Client: The target is an N-acetyltransferase domain-containing protein from Maritalea.

Target sequence: MSFVVTFEIRRALVEDKPDIKGILLSTFTHTWKPQLNERGLAKAAHFEQRVDDYLDQYCSHIFVAAEGGKTIRMVHWFGDFVAALHVSQEAQGRGVGSALLCYAENEIRQAHDKVRLETDTFNTQSRAFYKKHGFEEIKQYPDEEWDSGLTTILLRKRLS

Starting minibinder: MSEKDREKLEKAKKILEKAAEKLYKEKGESKEEYERKMKKIDEIFKELMKKPSMEGFSLEEVAREVGFSDSIAIRVEKILRGGEGIIDIN

Predicted structure:
């Protein structure tokens, strides 16, 4: 069976920043914001500024899945850690996340024997996605960065 | 030990010192515990500087040995690898 791929994976460009920002803000609003306690929400008041600062510093380290001139998902990694893997709500379910993860893993394996990442216990869709891709949940700890009341999970996949 | 390795170890030591300072100044950790961590950090890094290389070095494991939480141990390793300021939501 042939798989039709309608998107391109490439390094992000400056002109991709607005789409990447939209992905990050949308993901925060729909996934994390509803789960935060009052302290987490207070810290989240600065989230858009953190995204702006992040993109000013890291845009050239981000890879995107692009379709018809629009960035539909992004991935960022450093060393053996995957930091972000997102798509717009309309792009979910088309294998875009899997393709970006595979791309990142292929780059990471050049220098590392494993891939690590974090998600949260409430995020059952993310946990199922990573389990499907061979990740193992290693340990859990409180989210001290945001003091959000959430529990963070460290996941690891060994690369051969 | 190479100059590059020595500089990376000095950077790693400063990252842990800043983490200990944050716990003390911002998160309510006692002065006694802060001083214990600072002493332990100094002791560990003196021994690391005697080694011929950084082979097997993990800031994450050093942080746990000093007594930092798992969350902080992972965070300091991310910072050493250049991950400060990264948006980390998966």
């Amino acid at each position: 069976m042939s798989f039709v791929v309608t998107f391109e994976i490439r390094r992000a460009l400056v002109e991709d920043k607005p789409d990447i920002k939209g992905i990050l803000l949308s993901t925060f609003t729909h996934t994390w914001k509803p789960q935060l306690n009052e302290r987490g929400l207070a810290k989240a008041a600065h989230f858009e500024q953190r995204v702006d600062d992040y993109l000013d510093q890291y845009c050239s380290h981000i890879f995107v899945a692009a379709e018809g001139g629009k960035t539909i998902r992004m991935v960022h990694w450093f060393g053996d850690f995957v930091a972000a893997l997102h798509v717009s709500q309309e792009a979910q379910g088309r294998g875009v996340g899997s393709a970006l993860l595979c791309y990142a893993e292929n780059e990471i394996r050049q220098a590392h024997d494993k891939v690590r990442l974090e998600t949260d216990t409430f995020n059952t869709q993310s946990r199922a996605f990573y389990k499907k891709h061979g990740f193992e949940e290693i340990k859990q700890y409180p989210d001290e960065e945001w003091d959000s009341g959430l529990t963070t999970i460290l996941l690891r996949k060994r690369l051969s | 030990m190479s100059e590059k390795d020595r500089e990376k170890l000095e950077k790693a030591k400063k990252i842990l010192e800043k983490a200990a300072e944050k716990l003390y100044k911002e998160k309510g950790e006692s002065k006694e515990e802060y001083e214990r961590k600072m002493k332990k950090i100094d002791e560990i890094f003196k021994e690391l500087m005697k080694k011929p290389s950084m082979e097997g070095f993990s800031l994450e494991e050093v942080a746990r040995e000093v007594g930092f939480s798992d969350s902080i141990a992972i965070r300091v390793e991310k910072i050493l690898r250049g991950g400060e300021g990264i948006i980390d939501i998966n």

Consultant: Nothing here is measured; all structures and effects on binding are computed predictions.

Client: How does the R75Q candidate compare in affinity with the reference, our starting design?

Consultant: It is predicted to fall short. In the binder's fourth helix, R75 lies against target E145. Glutamine touches E144 and hydrogen-bonds to E145's backbone, but giving up a positive charge beside this acidic loop probably costs more.

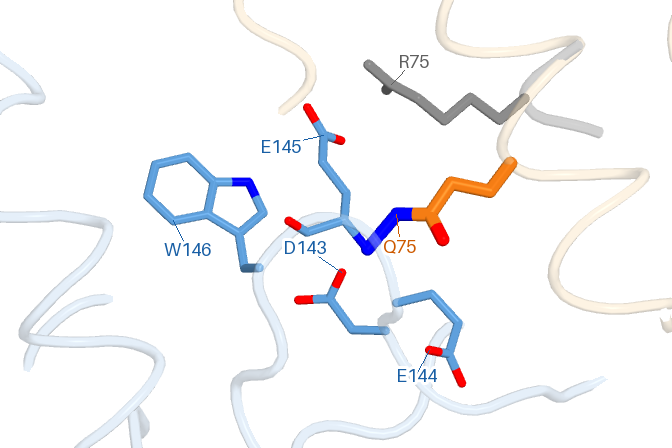
R75Q beside target E144 and E145, with the old side chain gray, the new one orange and target residues blue. Throughout, dashed lines are the polar contacts of just the one model drawn; the text goes by what most predictions agree on, which may be fewer bonds.

Client: Is K78E bad news for binding?

Consultant: Yes, predicted binding suffers badly. Binder K78 rests on target F78 and F81 and forms a salt bridge with E118. With glutamate, no reliable bound arrangement emerges, plausibly because repulsion replaces that attraction.

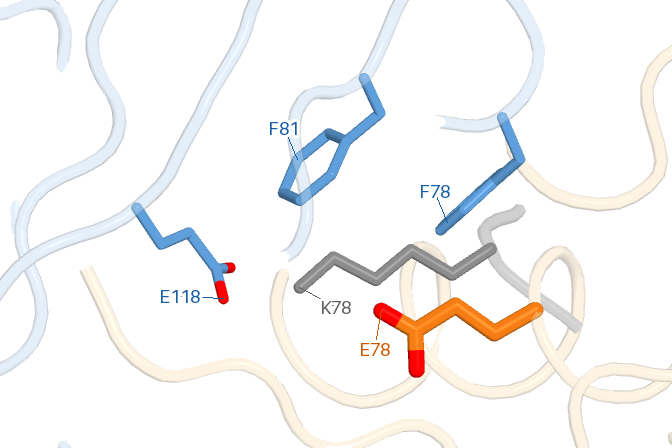
K78E with target F78, F81 and E118.

Client: Would I74Y leave binding unaffected?

Consultant: No, binding is expected to drop. On the same helix, I74 fits against target F81 and L154. Tyrosine keeps L154 but trades F81 for Y141, suggesting that its ring fits this patch less well.

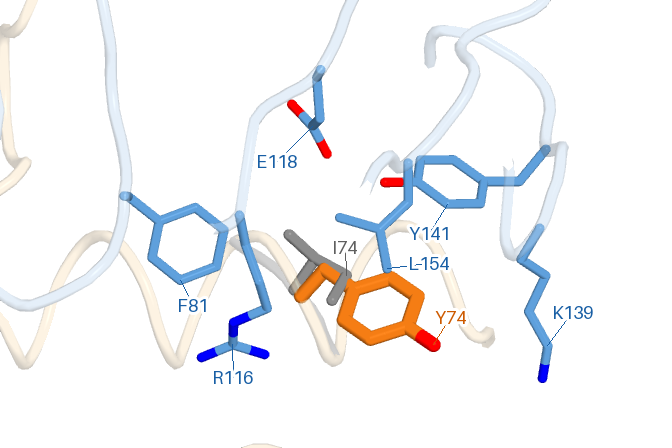
I74Y near target F81, Y141 and L154.

Client: Does S71H weaken or strengthen the association?

Consultant: It weakens it in the prediction. Binder S71 touches target Y141 and hydrogen-bonds to E144. Histidine touches both without that bond, and may be too bulky here.

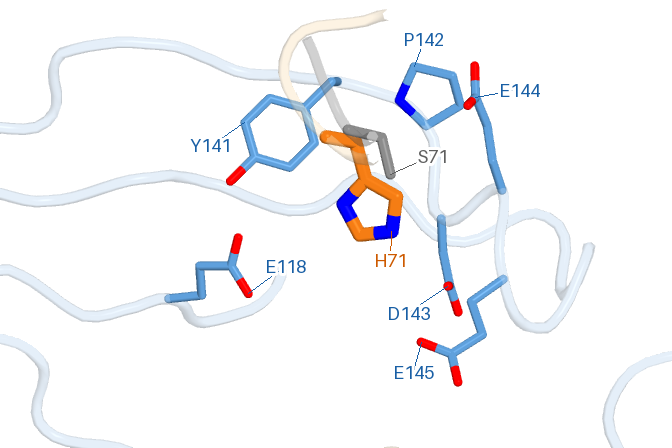
S71H beside target Y141 and E144.

Client: How does I87L compare with the reference?

Consultant: Its predicted affinity is a close match, so I87 stays. In the binder's tail, isoleucine contacts target F47, R50 and Y54, while leucine contacts F28, W32 and F47. One set of largely aromatic partners seems to substitute for another.

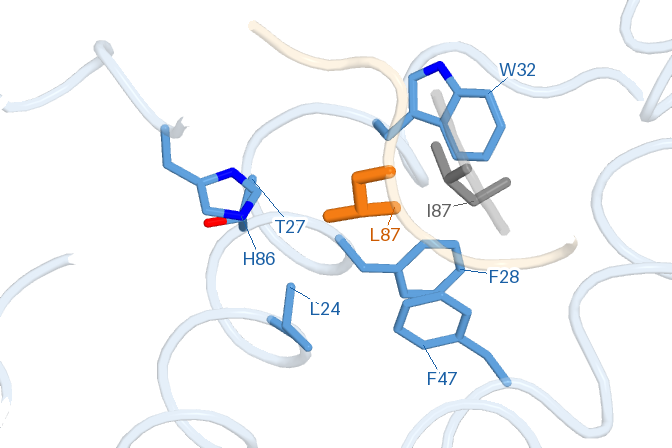
I87L near target F28, W32 and F47, with the old binder overlaid on the new pose.

Client: Does R81D spell trouble for binding?

Consultant: No, predicted binding rises, and this candidate becomes the reference. At the end of the binder's fourth helix, R81 leans on target F78. Aspartate loses that contact and sits near the like-charged target D80, so its own contacts do not explain the gain. Elsewhere, binder N90 adds a hydrogen bond to target A84's backbone.

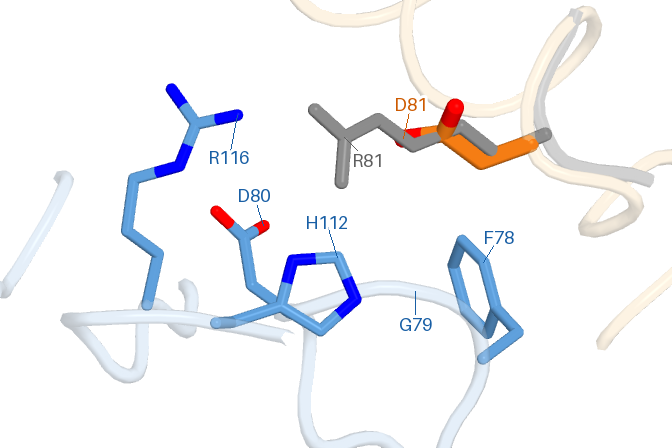
R81D with target F78, G79 and D80.

Client: Is binding indifferent to E84L?

Consultant: No, modelled binding drops. In the binder's tail, E84 hydrogen-bonds through its backbone to target Y58. Leucine instead nestles among target L24, F47, R50, V51 and Y54, and the binder shifts. That rearrangement may cost more than the new hydrophobic contact returns.

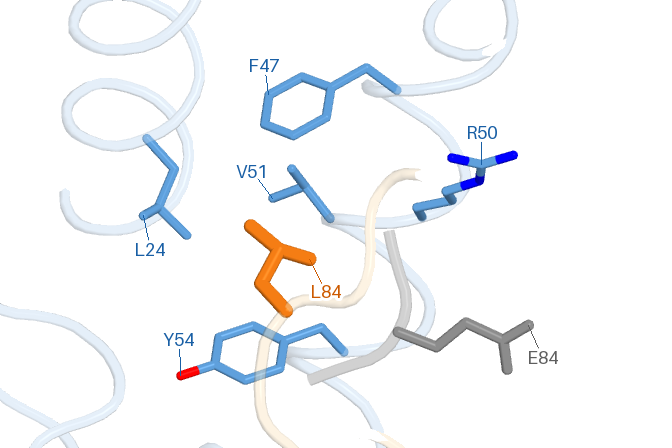
E84L among target L24, F47, R50, V51 and Y54, with the old binder overlaid on the new pose.

Client: Does I89A tighten or loosen the association?

Consultant: It is predicted to loosen it. Binder I89, near the tail's tip, packs against target W32 and F47. Alanine makes backbone hydrogen bonds with target A83 and L85, but these apparently cannot replace the lost aromatic packing.

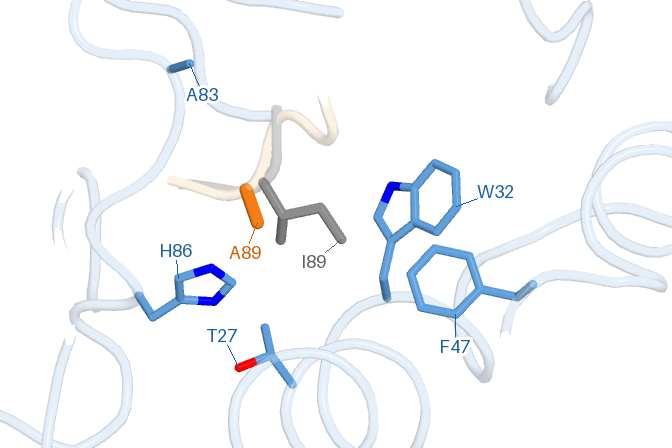
I89A near target W32, F47 and A83.

Client: Where does I74F stand against the reference?

Consultant: Below it in predicted affinity. Binder I74 now touches target F81 and Y141; phenylalanine touches Y141 and L154. Like tyrosine, it loses F81, which points to the ring, rather than tyrosine's hydroxyl, as the problem.

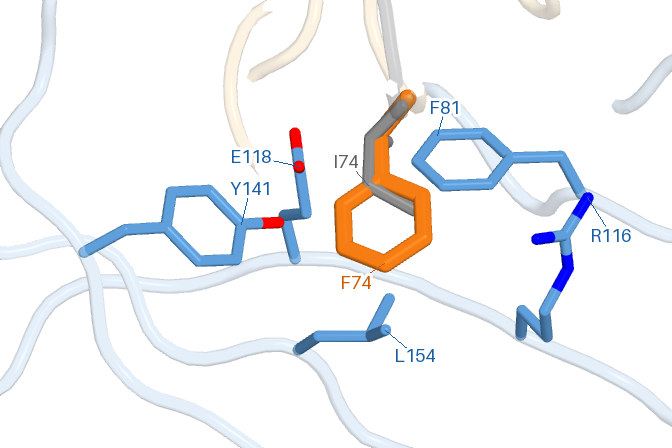
I74F near target F81, Y141 and L154.

Client: Is I86V bad for binding?

Consultant: No, computed binding improves, and the substitution joins D81 in the reference. Either side chain at this tail position contacts target Y54, Y58, H76 and F78. Binder I87 also gains target V51, so the smaller valine may let the tail settle more snugly.

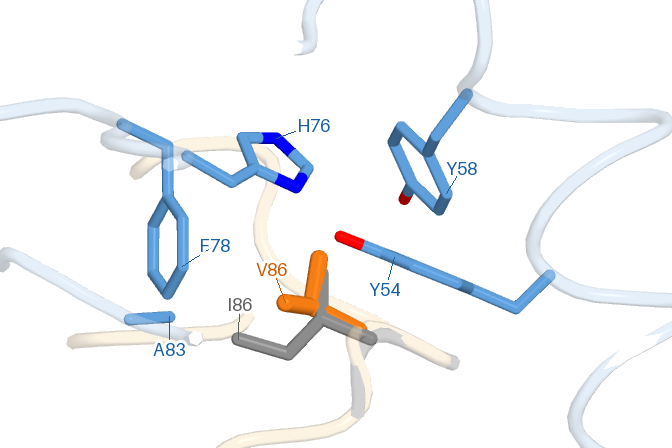
I86V among target Y54, Y58, H76 and F78.

Client: Would M54L leave binding as it is?

Consultant: Yes, essentially, according to the prediction, and M54 stays. Neither residue in this binder loop makes lasting contact with the target, which probably explains the indifference.

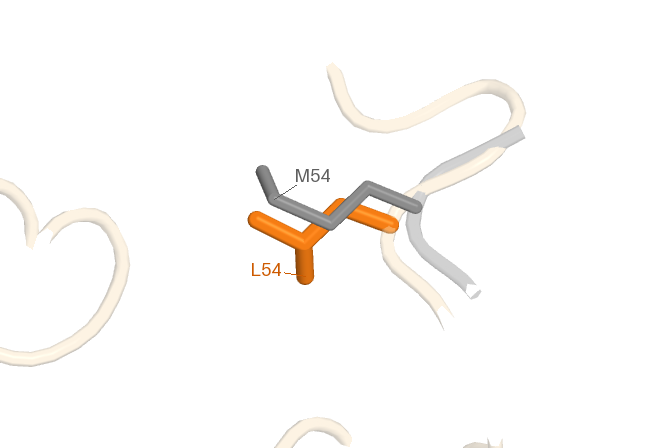
M54L, with no target residue near enough to draw.

Client: Does S71N strengthen or weaken the association?

Consultant: The prediction is that it weakens it. Binder S71 lies against target Y141 and E144. Asparagine keeps Y141 and hydrogen-bonds to E144, but binder S69 loses its own bond to E144, and binder D70 loses Y141. As with histidine, extra size seems unwelcome.

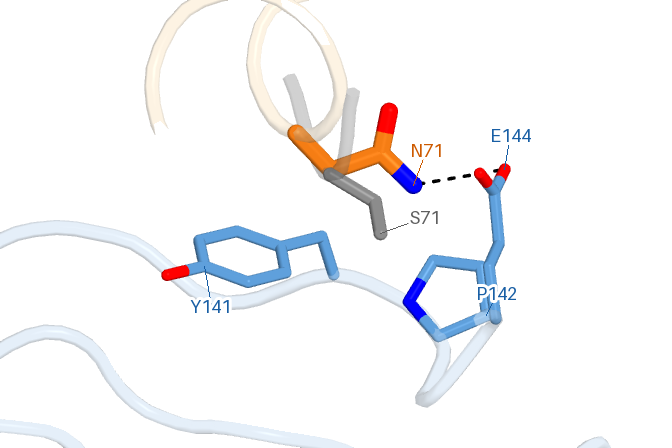
S71N beside target Y141, P142 and E144.

Client: How does I74N compare in affinity?

Consultant: It is predicted to fall far short. Binder I74's packing on target F81, Y141 and L154 gives way to hydrogen bonds with R116, E118 and Y141, and binder E60 loses its salt bridge to R116. Polar bonds appear a poor exchange for covering this hydrophobic patch.

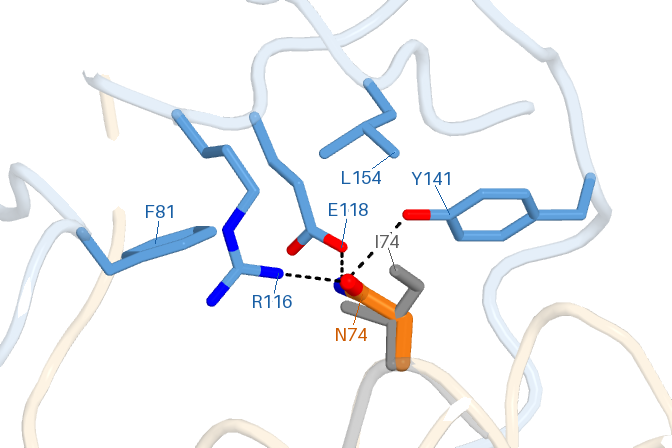
I74N with target F81, R116, E118, Y141 and L154.

Client: Is V86T bad news for binding?

Consultant: Yes, modelled binding suffers. Threonine retains binder V86's contacts with target Y54, Y58 and F78 but loses H76. The two residues are similar in shape, so the likely cost is a hydroxyl in an aromatic pocket.

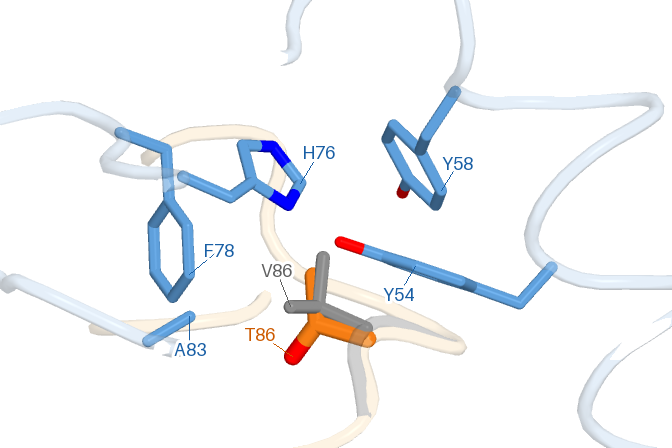
V86T among target Y54, Y58, H76 and F78.

Client: Would G82F leave binding unchanged?

Consultant: No, predicted binding drops. Binder G82, where the tail leaves the helix, hydrogen-bonds through its backbone to target Y58. Phenylalanine instead contacts target H76, W77, F78, F81 and A83, and the binder moves, losing contacts at Y141 and E144. This turn may need glycine's small size or flexibility.

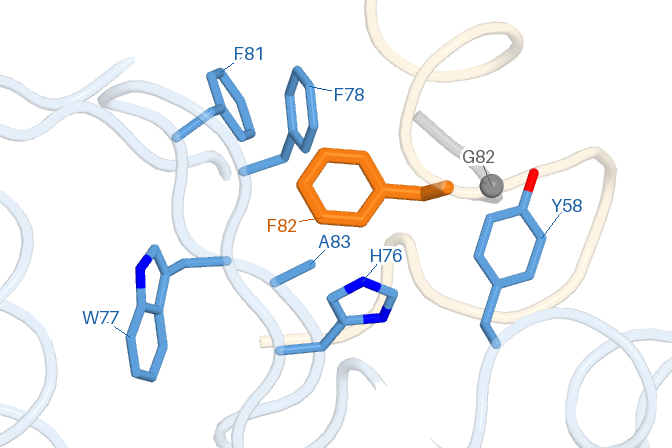
G82F near target Y58, H76, W77, F78 and F81, with the old binder overlaid on the new pose.

Client: Does D81Q weaken or strengthen the association?

Consultant: It is predicted to strengthen it, and it is kept. Binder D81 touches target G79 and sits near the negative D80. Glutamine removes that repulsion, hydrogen-bonds to D80's side chain and backbone, and contacts G79 and F81. Binder E77 also reaches target F81. A neutral hydrogen-bond donor seems to suit this loop.

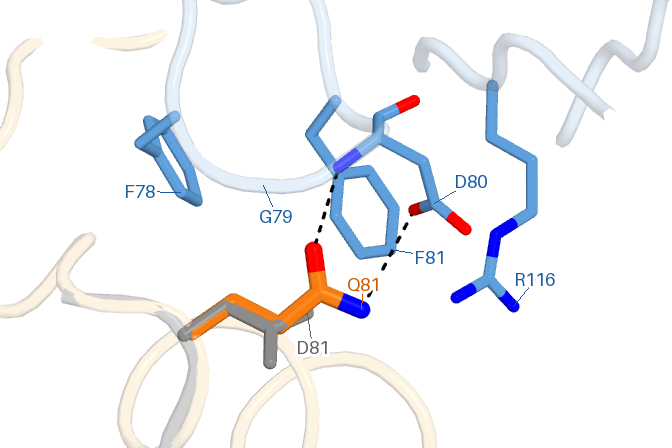
D81Q with target G79, D80 and F81.

Client: Which design is best overall?

Consultant: This last candidate, which differs from the start by R81Q and I86V. Its predicted binding is far better, and its interface is modelled with confidence.

Final sequence: MSEKDREKLEKAKKILEKAAEKLYKEKGESKEEYERKMKKIDEIFKELMKKPSMEGFSLEEVAREVGFSDSIAIRVEKILQGGEGVIDIN

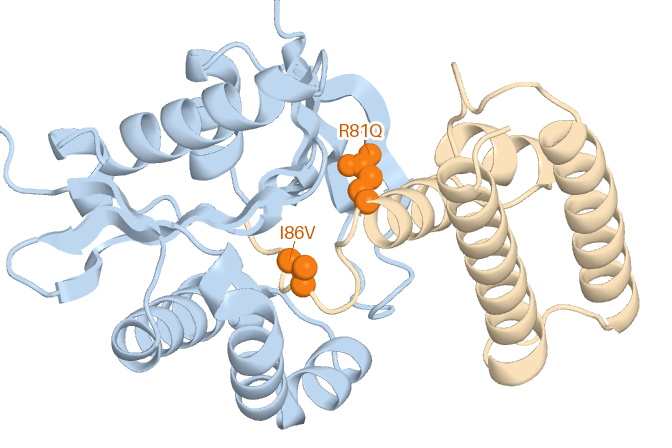
The final complex, with the target pale blue, the binder pale orange and the changed side chains as orange spheres.

Client: What does this target want from a binder?

Consultant: Along the binder's fourth helix, the predictions favor a small serine at 71, isoleucine at 74 on target F81 and L154, arginine at 75 near the acidic loop, lysine at 78 paired with target E118, and glutamine at 81 bonding to target D80.

In the tail, they favor glycine at 82 and glutamate at 84, whose backbones engage target Y58, then hydrophobic side chains against the target's aromatics: valine at 86, isoleucine or leucine at 87, and isoleucine at 89. Binder N90 makes a web of hydrogen bonds, though no substitution tests it.

They disfavor, above all, an acid at 78 or asparagine at 74. Also to be avoided are rings at 74, larger residues at 71, a hydroxyl at 86, trimming 89, and bulky hydrophobic residues at 82 or 84, which gain contacts but displace the binder.